Editing an antibody Fv against a bacterial PfkB-domain protein

The target was a bacterial carbohydrate kinase PfkB domain-containing protein, and the sequence used may be one domain of it. Its site combined a charged helix, neighbouring loops and a strand at the end of the chain.

Target sequence: MKKIETIEDMDKYGKKIIEMGAQNAIVSYGKKGSMFFSKDGHSYISEEIHVNEVVNSVACRDAMISGFIGTLARTSDTLEAYKVAVAAATATAEVLDLPTREEIEKIIPKVVINQFS

Starting Fv: VH: EVQLQESGPSLVKPSQTLSLTCSVTGDSVSDGDWSWIRKFPGNKLEYMGYILPSGNVYYHPSLKSRISITRDTSKNQHYLQLSSVTTEDTATYYCANNSAEYWGEGTLVTVSA VL: DIVLTQSPATLSVTPGDSVSLSCRASQSVDKFLHWYQQKSHESPRLLIKYAKILLSGIPSRFSGSGSGTDFTLSINSVETEDFGMYFCQQSDSDVRTFGGGTKLEIK

Backbone model:
């Protein structure tokens, strides 16, 4: 498999994950953004959110997963879950500790998601 | 804010090597793809090639024997070298990043004797 | 490499007209087609990425459509600032290519 370096690569990889049976997939490329793939065949891309430096990329990824799963459990809305996931990862990149719910909620309106397919 | 600036000679003689520098501020050269694009007289664009974060390079097939794109992450610069130039290489040369969302101002390079 | 054919080569219009610019690929590029504008004495500007996604700061009168081999850039109610060159570019192949361009000029 070709190394994932471009949006084109992320699109192919995410589609393959869904094809292999995943219900939902989030594929990220560090601070350059992420894509979300749903079982129904739709995909979405988030805009790059500029941060100076990501001190703990593992914490950002964990926040994204937690935000997604928690929101999906509460709302059953996959697109909203993805939006919250992006906001949680962004808030985590901007603080040393875990972000508060209020900090995440302030970022949600700034998250720009476009349908990709 | 991301800014790109081309620098290098404006006049190059046939058979010489054209060397251009793109200086980047506001982003790290190591984090994105970095491209060289040129515009010929007559308003035709050519995507000359690009370098990825991995260091992998991709070139237009018509240039593959003559082109080199490299970078220096410590100086936050990337470079174009085009060898064995002819008058058909006269063009405005642009550097760009992030799938060409940000462009330098361009630099006109004339190849003539 | 993938050839992108833009038509028409030149389109003469009056401000207020609505126009469509065509880009046809020699093989499928899926949705990996992008549209650029270049005005006189300026660097190119990316308008639309991945066929349909309008970049931030680009007026909503611009829109893109298509997938596979046939793509369209639409401008609803052309303004005087829109005159210039328009190029399509594909990134489906590792070798990225531009179309030949369409010149949008005042009638």

All structures and outcomes here were computed, and none was measured at the bench. Numbering runs sequentially along each chain and follows no antibody scheme. Binder residues are marked VH or VL, and all others belong to the target.

In the starting model, VL Phe32 lay against target Glu8, Asp11 and Phe116, and VL Tyr50 against Ile7 and Phe116. VL Ser91 hydrogen-bonded to Glu8 and VH Ser54 to Glu5, with salt bridges around them. Each round edited the best design so far, the incumbent.

Round 1. Threonine in place of VH Ser54, proline in place of VL Phe32 and asparagine in place of VL Tyr50 came out far behind in the prediction. The model found no reliable pose, so the new contacts were unknown. Removing both aromatic rings that covered target Phe116 was a plausible cause, although the serine that bonded to Glu5 had changed too. The starting design stayed.

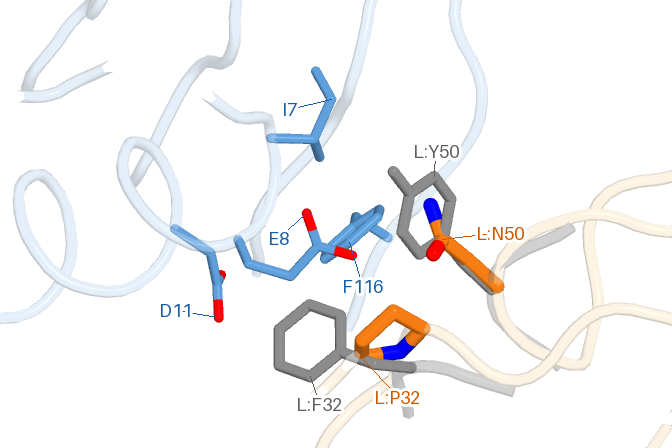
Asparagine in place of VL Tyr50 and proline in place of VL Phe32, overlaid on the earlier pose, with old side chains gray, new ones orange and target Ile7, Glu8, Asp11 and Phe116 blue. Here and below, any dashes link polar atoms that lie close in one sampled model; the description keeps to bonds found in a majority of the models.

Round 2. With isoleucine in place of VH Val57, histidine in place of VL Lys52 and valine in place of VL Leu55, the Fv was predicted to bind more tightly. The CDR-L2 lysine had made no lasting contact, whereas histidine hydrogen-bonded to the backbone of target Gln115 and rested on Phe116. A compact polar ring can do both jobs, making it the likeliest contributor, since the other two positions held no contact before or after. All three edits were carried forward.

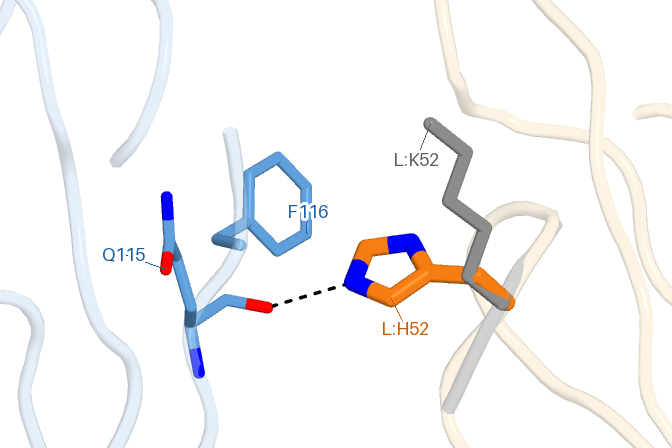
Histidine in place of VL Lys52, beside target Gln115 and Phe116.

Round 3. Proline in place of VH Ser99 and tyrosine in place of VL Phe32 were together expected to help. The CDR-L1 tyrosine kept the ring's contacts with target Glu8, Asp11 and Phe116, reached Lys12 and hydrogen-bonded to Asp11. VL Tyr50 also gained packing and a hydrogen bond with Glu8. A hydroxyl seemed well suited to these helix carboxylates, though the proline, without a steady contact of its own, may have stiffened CDR-H3. This became the incumbent.

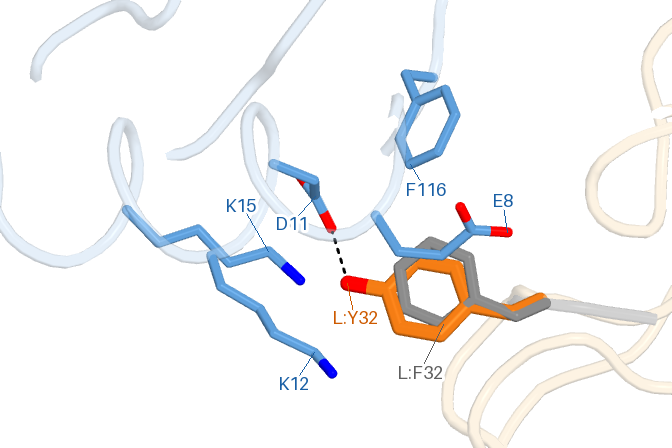
Tyrosine in place of VL Phe32, with target Glu8, Asp11, Lys12 and Phe116.

Round 4. Threonine in place of VH Ile57, aspartate in place of VH Pro99 and phenylalanine in place of VL Tyr32 gave a design expected to be a weaker binder. Neither VH position engaged the target. Phenylalanine gave up the Asp11 hydrogen bond and Lys12 contact, VL Tyr50 lost its bond to Glu8, and VH Asp31 lost its salt bridge to target Lys31. This supported a role for the hydroxyl without isolating it, and the edits were dropped.

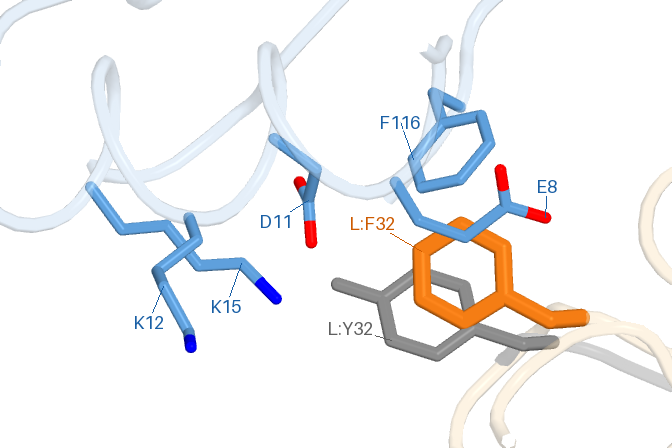
Phenylalanine in place of VL Tyr32, with target Glu8, Asp11, Lys12 and Phe116.

Round 5. Glutamine in place of VH Asp33, valine in place of VL Ile53 and aspartate in place of VL Ser91 made binding far less likely, by the model. The old residues had supplied, respectively, a salt bridge to target Lys32, packing on Asn114 and a hydrogen bond to Glu8. The variant could not be placed with confidence. An acid facing Glu8 may have been repelled, but the other edits could also have mattered. The incumbent stood.

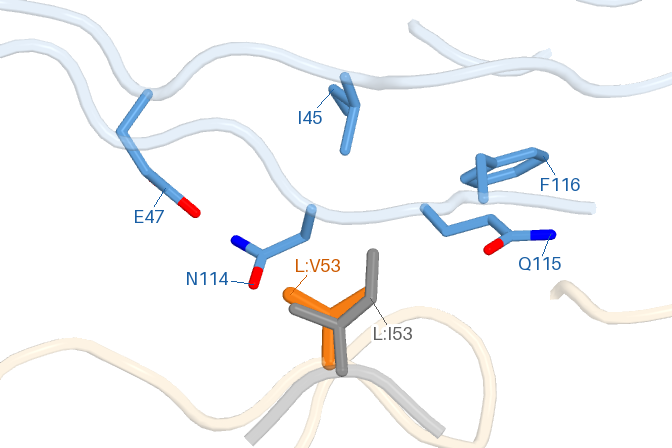
Valine in place of VL Ile53, near target Ile45, Glu47 and Asn114.

Round 6. A variant with asparagine in place of VH Asp33, aspartate in place of VH Ser54 and arginine in place of VL Tyr50 was predicted to bind much more weakly. No dependable pose emerged, and each edit had a possible cost. Asparagine removed the charge paired with target Lys32, aspartate put an acid where serine had bonded to Glu5, and arginine replaced the ring lying against Ile7, Glu8 and Phe116. None was kept.

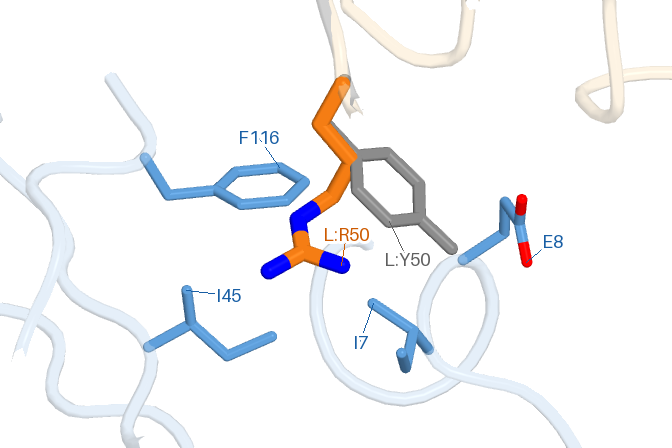
Arginine in place of VL Tyr50, overlaid on the earlier pose with target Ile7, Glu8, Ile45 and Phe116.

Round 7. Glutamate in place of VH Asp27, lysine in place of VL Tyr50 and arginine in place of VL Ser91 were expected to hurt badly. The aspartate had paired with target Lys31, and both VL residues had hydrogen-bonded to Glu8. The new pose was too uncertain to read. Positive charges might seem natural partners for Glu8, but long, flexible side chains probably fitted poorly where a ring and a small hydroxyl had sat. The incumbent remained.

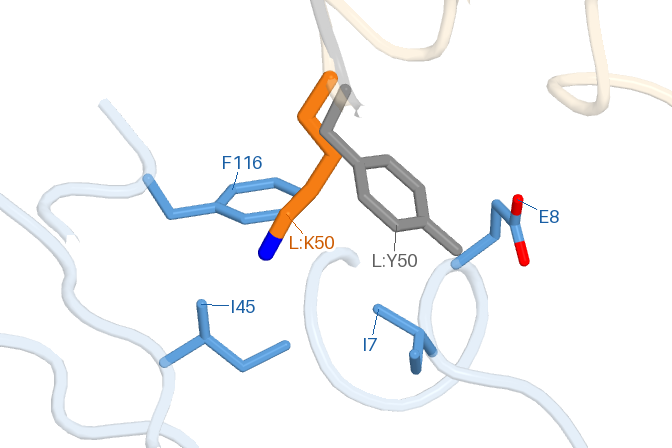
Lysine in place of VL Tyr50, overlaid on the earlier pose with target Ile7, Glu8, Ile45 and Phe116.

Round 8. Histidine in place of VH Leu52 and valine in place of VL Tyr50 left the design far behind in the prediction. Histidine kept the leucine's contact with target Glu5 but not Thr6. Valine still met Phe116 but lost Ile7 and Glu8, while VL Tyr32 and VL Asp92 both let go of Lys12. Valine is hydrophobic, but it seemed too short to span this patch and had no hydroxyl to offer. Both edits were discarded.

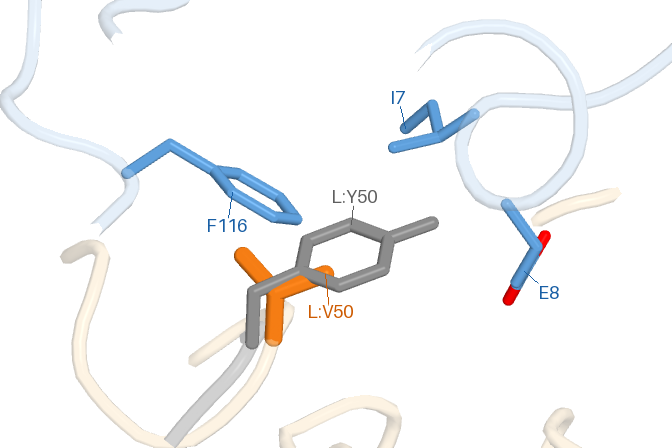
Valine in place of VL Tyr50, with target Ile7, Glu8 and Phe116.

Round 9. Proline in place of both VL Ser91 and VL Asp92, with serine in place of VL Arg96, made the Fv less likely to bind, by the model. These CDR-L3 edits removed a hydrogen bond to target Glu8, a salt bridge to Lys12 and the arginine's faint contacts. The prolines only grazed Glu8, and some packing elsewhere on Thr6, Lys12 and Phe116 disappeared. Adjacent prolines may also have distorted the loop. The incumbent was retained.

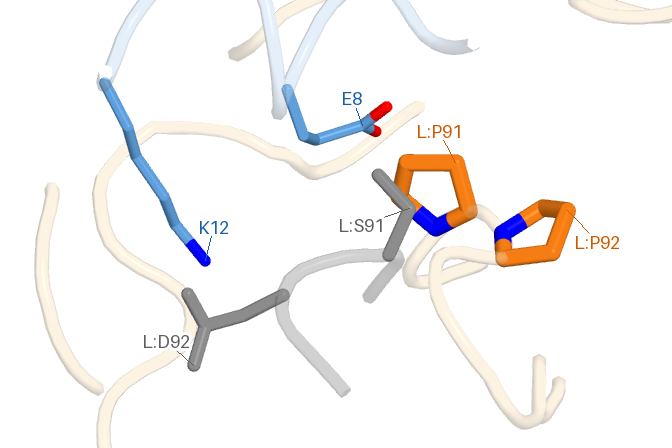
Prolines in place of VL Ser91 and VL Asp92, near target Glu8 and Lys12.

Round 10. Alanine in place of VH Ser30 and lysine in place of VL Arg96 came out about level in the prediction. The VH position made no regular contact in either form. Arginine had only brushed target Thr6 and Glu8, so little was apparently given up when lysine did not reach them. VL Lys31 also slipped off Phe116 at no evident cost. The edits were not adopted.

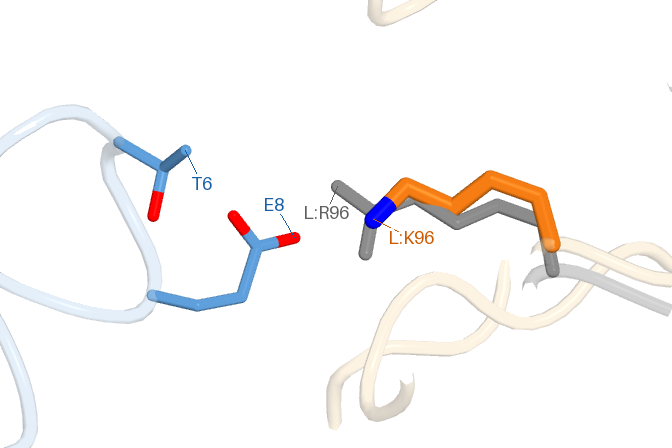
Lysine in place of VL Arg96, with target Thr6 and Glu8.

Round 11. With methionine in place of VL Lys31 and tyrosine in place of VL Lys49, predicted binding was essentially unchanged. VL Lys31 had lain against target Phe116 and Ser117, close to the like charge of Lys15, whereas methionine only skimmed Phe116. The framework tyrosine traded a salt bridge with Glu47 for light contact with Glu47 and Asn114, and VL Asp30 lost its pairing with Lys15. Either these bridges mattered little or reduced repulsion offset their loss. The incumbent stayed.

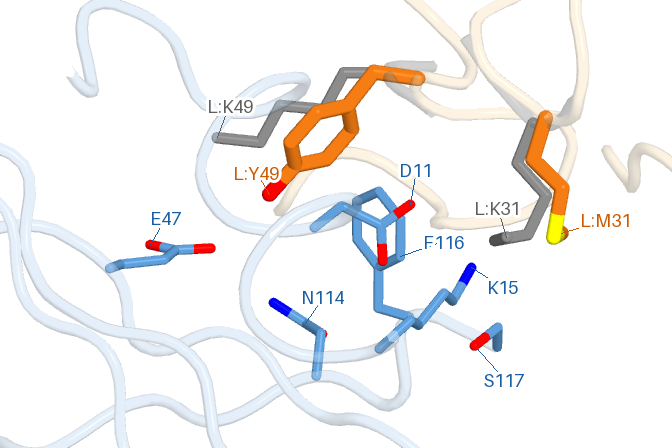
Methionine in place of VL Lys31 and tyrosine in place of VL Lys49, with target Lys15, Glu47, Asn114 and Phe116.

Round 12. Asparagine in place of VH Asp31 and serine in place of both VH Asn56 and VH Tyr58 were expected neither to help nor to hurt. The new asparagine lost the salt bridge to target Lys31 and only brushed Lys31 and Lys32. VH Ser56 preserved a hydrogen bond to Glu5, while the tyrosine's marginal contact there vanished. Exposed salt bridges compete with water, which may explain the tolerance. Nothing was carried forward.

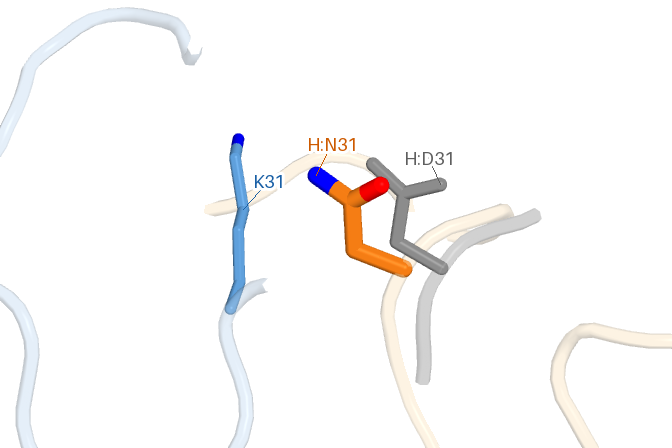
Asparagine in place of VH Asp31, beside target Lys31.

Round 13. Arginine in place of VL Lys31 and asparagine in place of VL Arg96 left the Fv about as likely to bind, by the model. The new arginine kept contact with target Ser117 but no longer lay on Phe116 or near Lys15. Asparagine lost the faint contacts with Thr6 and Glu8. Both positions again looked peripheral, and the incumbent was unchanged.

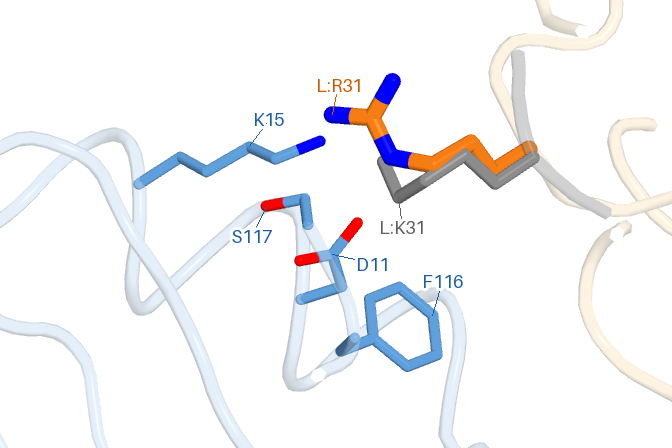
Arginine in place of VL Lys31, with target Asp11, Lys15, Phe116 and Ser117.

Round 14. Arginine in place of VL Lys31, asparagine in place of VL Tyr32 and arginine in place of VL Tyr50 produced what was expected to be a much weaker binder. The model settled on no trustworthy pose. Since the first edit had been tolerated in round 13, suspicion fell on losing the tyrosines, which had covered target Phe116 and hydrogen-bonded to Asp11 and Glu8. The variant was set aside.

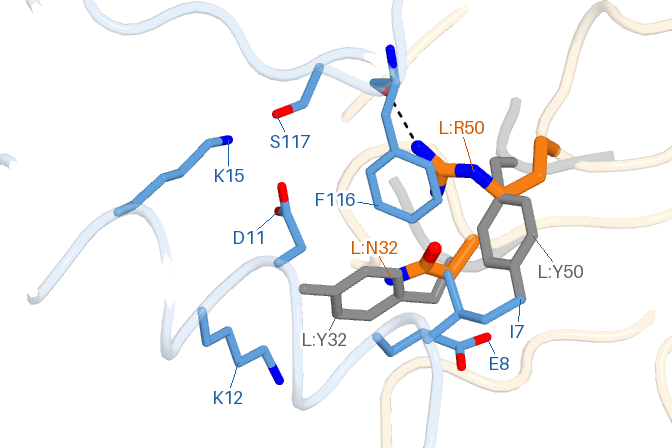
Asparagine in place of VL Tyr32 and arginine in place of VL Tyr50, with target Ile7, Glu8, Asp11 and Phe116.

Round 15. Glutamine in place of VH Glu101, serine in place of VL Asp92 and lysine in place of VL Arg96 came out ahead in the prediction. The contacts did not explain this. None of the new residues held on to the target, the aspartate's salt bridge to Lys12 was gone, and VH Asp27 now sat near the like charge of Glu48. Shedding two negative charges may have suited a site rich in carboxylates, but that was conjecture. All three edits entered the incumbent.

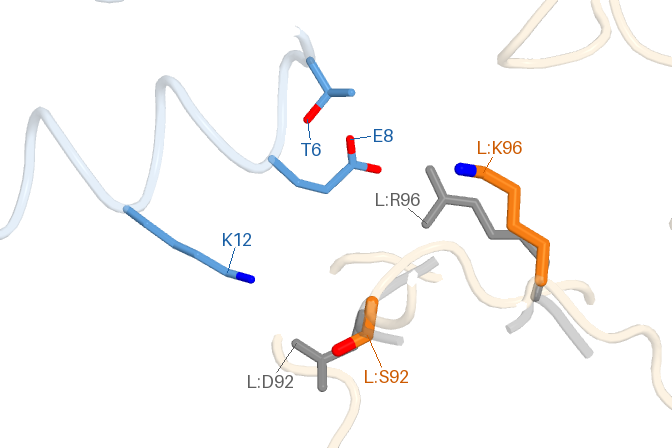
Serine in place of VL Asp92 and lysine in place of VL Arg96, with target Thr6, Glu8 and Lys12.

Round 16. With arginine in place of VL Lys31, phenylalanine in place of VL Tyr32 and asparagine in place of VL Ser92, the Fv was predicted to bind more weakly. Arginine packed against target Phe116 and Ser117, which the lysine by then only grazed, and bonded to the Phe116 backbone. Asparagine brushed Glu8. As in round 4, however, phenylalanine lost the Asp11 bond and Lys12 contact, and VL Tyr50 lost its bond to Glu8. The repeated pattern pointed to the missing hydroxyl, and the incumbent held.

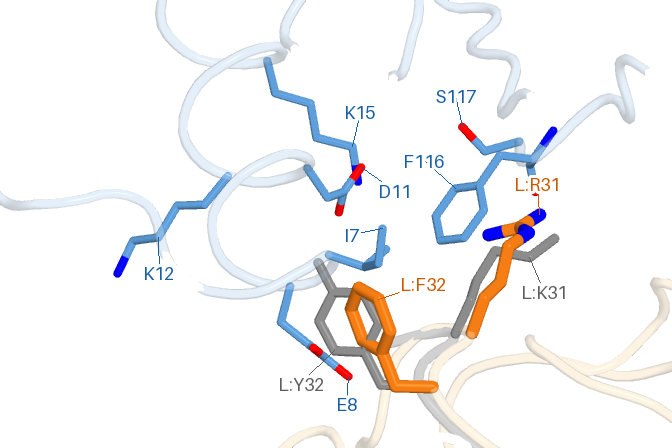
Phenylalanine in place of VL Tyr32 and arginine in place of VL Lys31, with target Glu8, Asp11, Lys12, Phe116 and Ser117.

Round 17. Glycine in place of VH Ser54, leucine in place of VL Tyr32 and phenylalanine in place of VL Tyr50 made binding far less likely, by the model. Each edit removed a hydroxyl, and with it a hydrogen bond to target Glu5, Asp11 or Glu8, respectively. Leucine still touched Glu8 and Phe116, and phenylalanine lay against Ile7, Ile45 and Phe116. Hydrophobic packing alone apparently could not make up for the polar contacts. The edits were dropped.

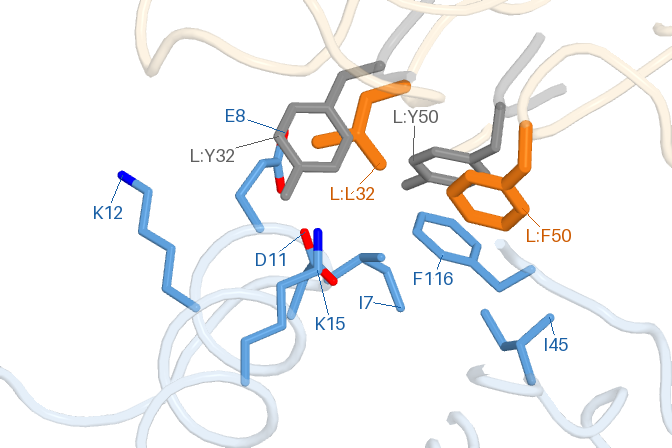
Leucine in place of VL Tyr32 and phenylalanine in place of VL Tyr50, with target Ile7, Glu8, Asp11, Ile45 and Phe116.

The best design overall was the incumbent from round 15, which combined the edits of rounds 2, 3 and 15. It carried VH Ile57, VH Pro99 and VH Gln101, together with VL Tyr32, VL His52, VL Val55, VL Ser92 and VL Lys96. It came out far ahead of the start in the prediction, with moderate confidence in the modelled interface.

Final Fv: VH: EVQLQESGPSLVKPSQTLSLTCSVTGDSVSDGDWSWIRKFPGNKLEYMGYILPSGNIYYHPSLKSRISITRDTSKNQHYLQLSSVTTEDTATYYCANNPAQYWGEGTLVTVSA VL: DIVLTQSPATLSVTPGDSVSLSCRASQSVDKYLHWYQQKSHESPRLLIKYAHILVSGIPSRFSGSGSGTDFTLSINSVETEDFGMYFCQQSSSDVKTFGGGTKLEIK

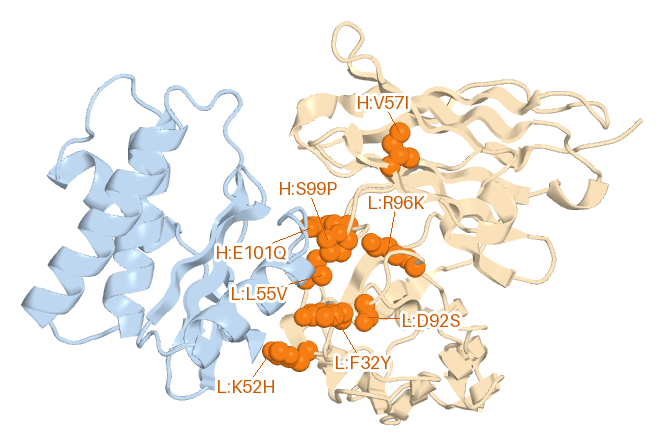
The final complex, with the target pale blue, the binder pale orange and side chains that differ from the start shown as orange spheres.

Against this target, the predictions favored side chains that covered the hydrophobic patch at Ile7 and Phe116 while hydrogen-bonding to the acids beside it. VL Tyr32 and VL Tyr50 appeared to carry the interface, with their rings on Phe116 and their bonds to Asp11 and Glu8. Around them, the favored designs had a polar ring at VL His52 against the terminal strand and small, neutral donors at VL Ser91 and VH Ser54, facing Glu8 and Glu5. VH Asp33 paired with Lys32 and may also have mattered. Because edits always came in groups, these assignments remained inferences.

The predictions disfavored variants that replaced either tyrosine, even with phenylalanine, or put a charged residue or proline in place of VL Ser91. They were more tolerant at VL positions 31, 49 and 96 and at VH position 31, and several outer salt bridges were lost without a net penalty. What they favored most consistently was aromatic packing joined to hydroxyl groups facing the target's carboxylates.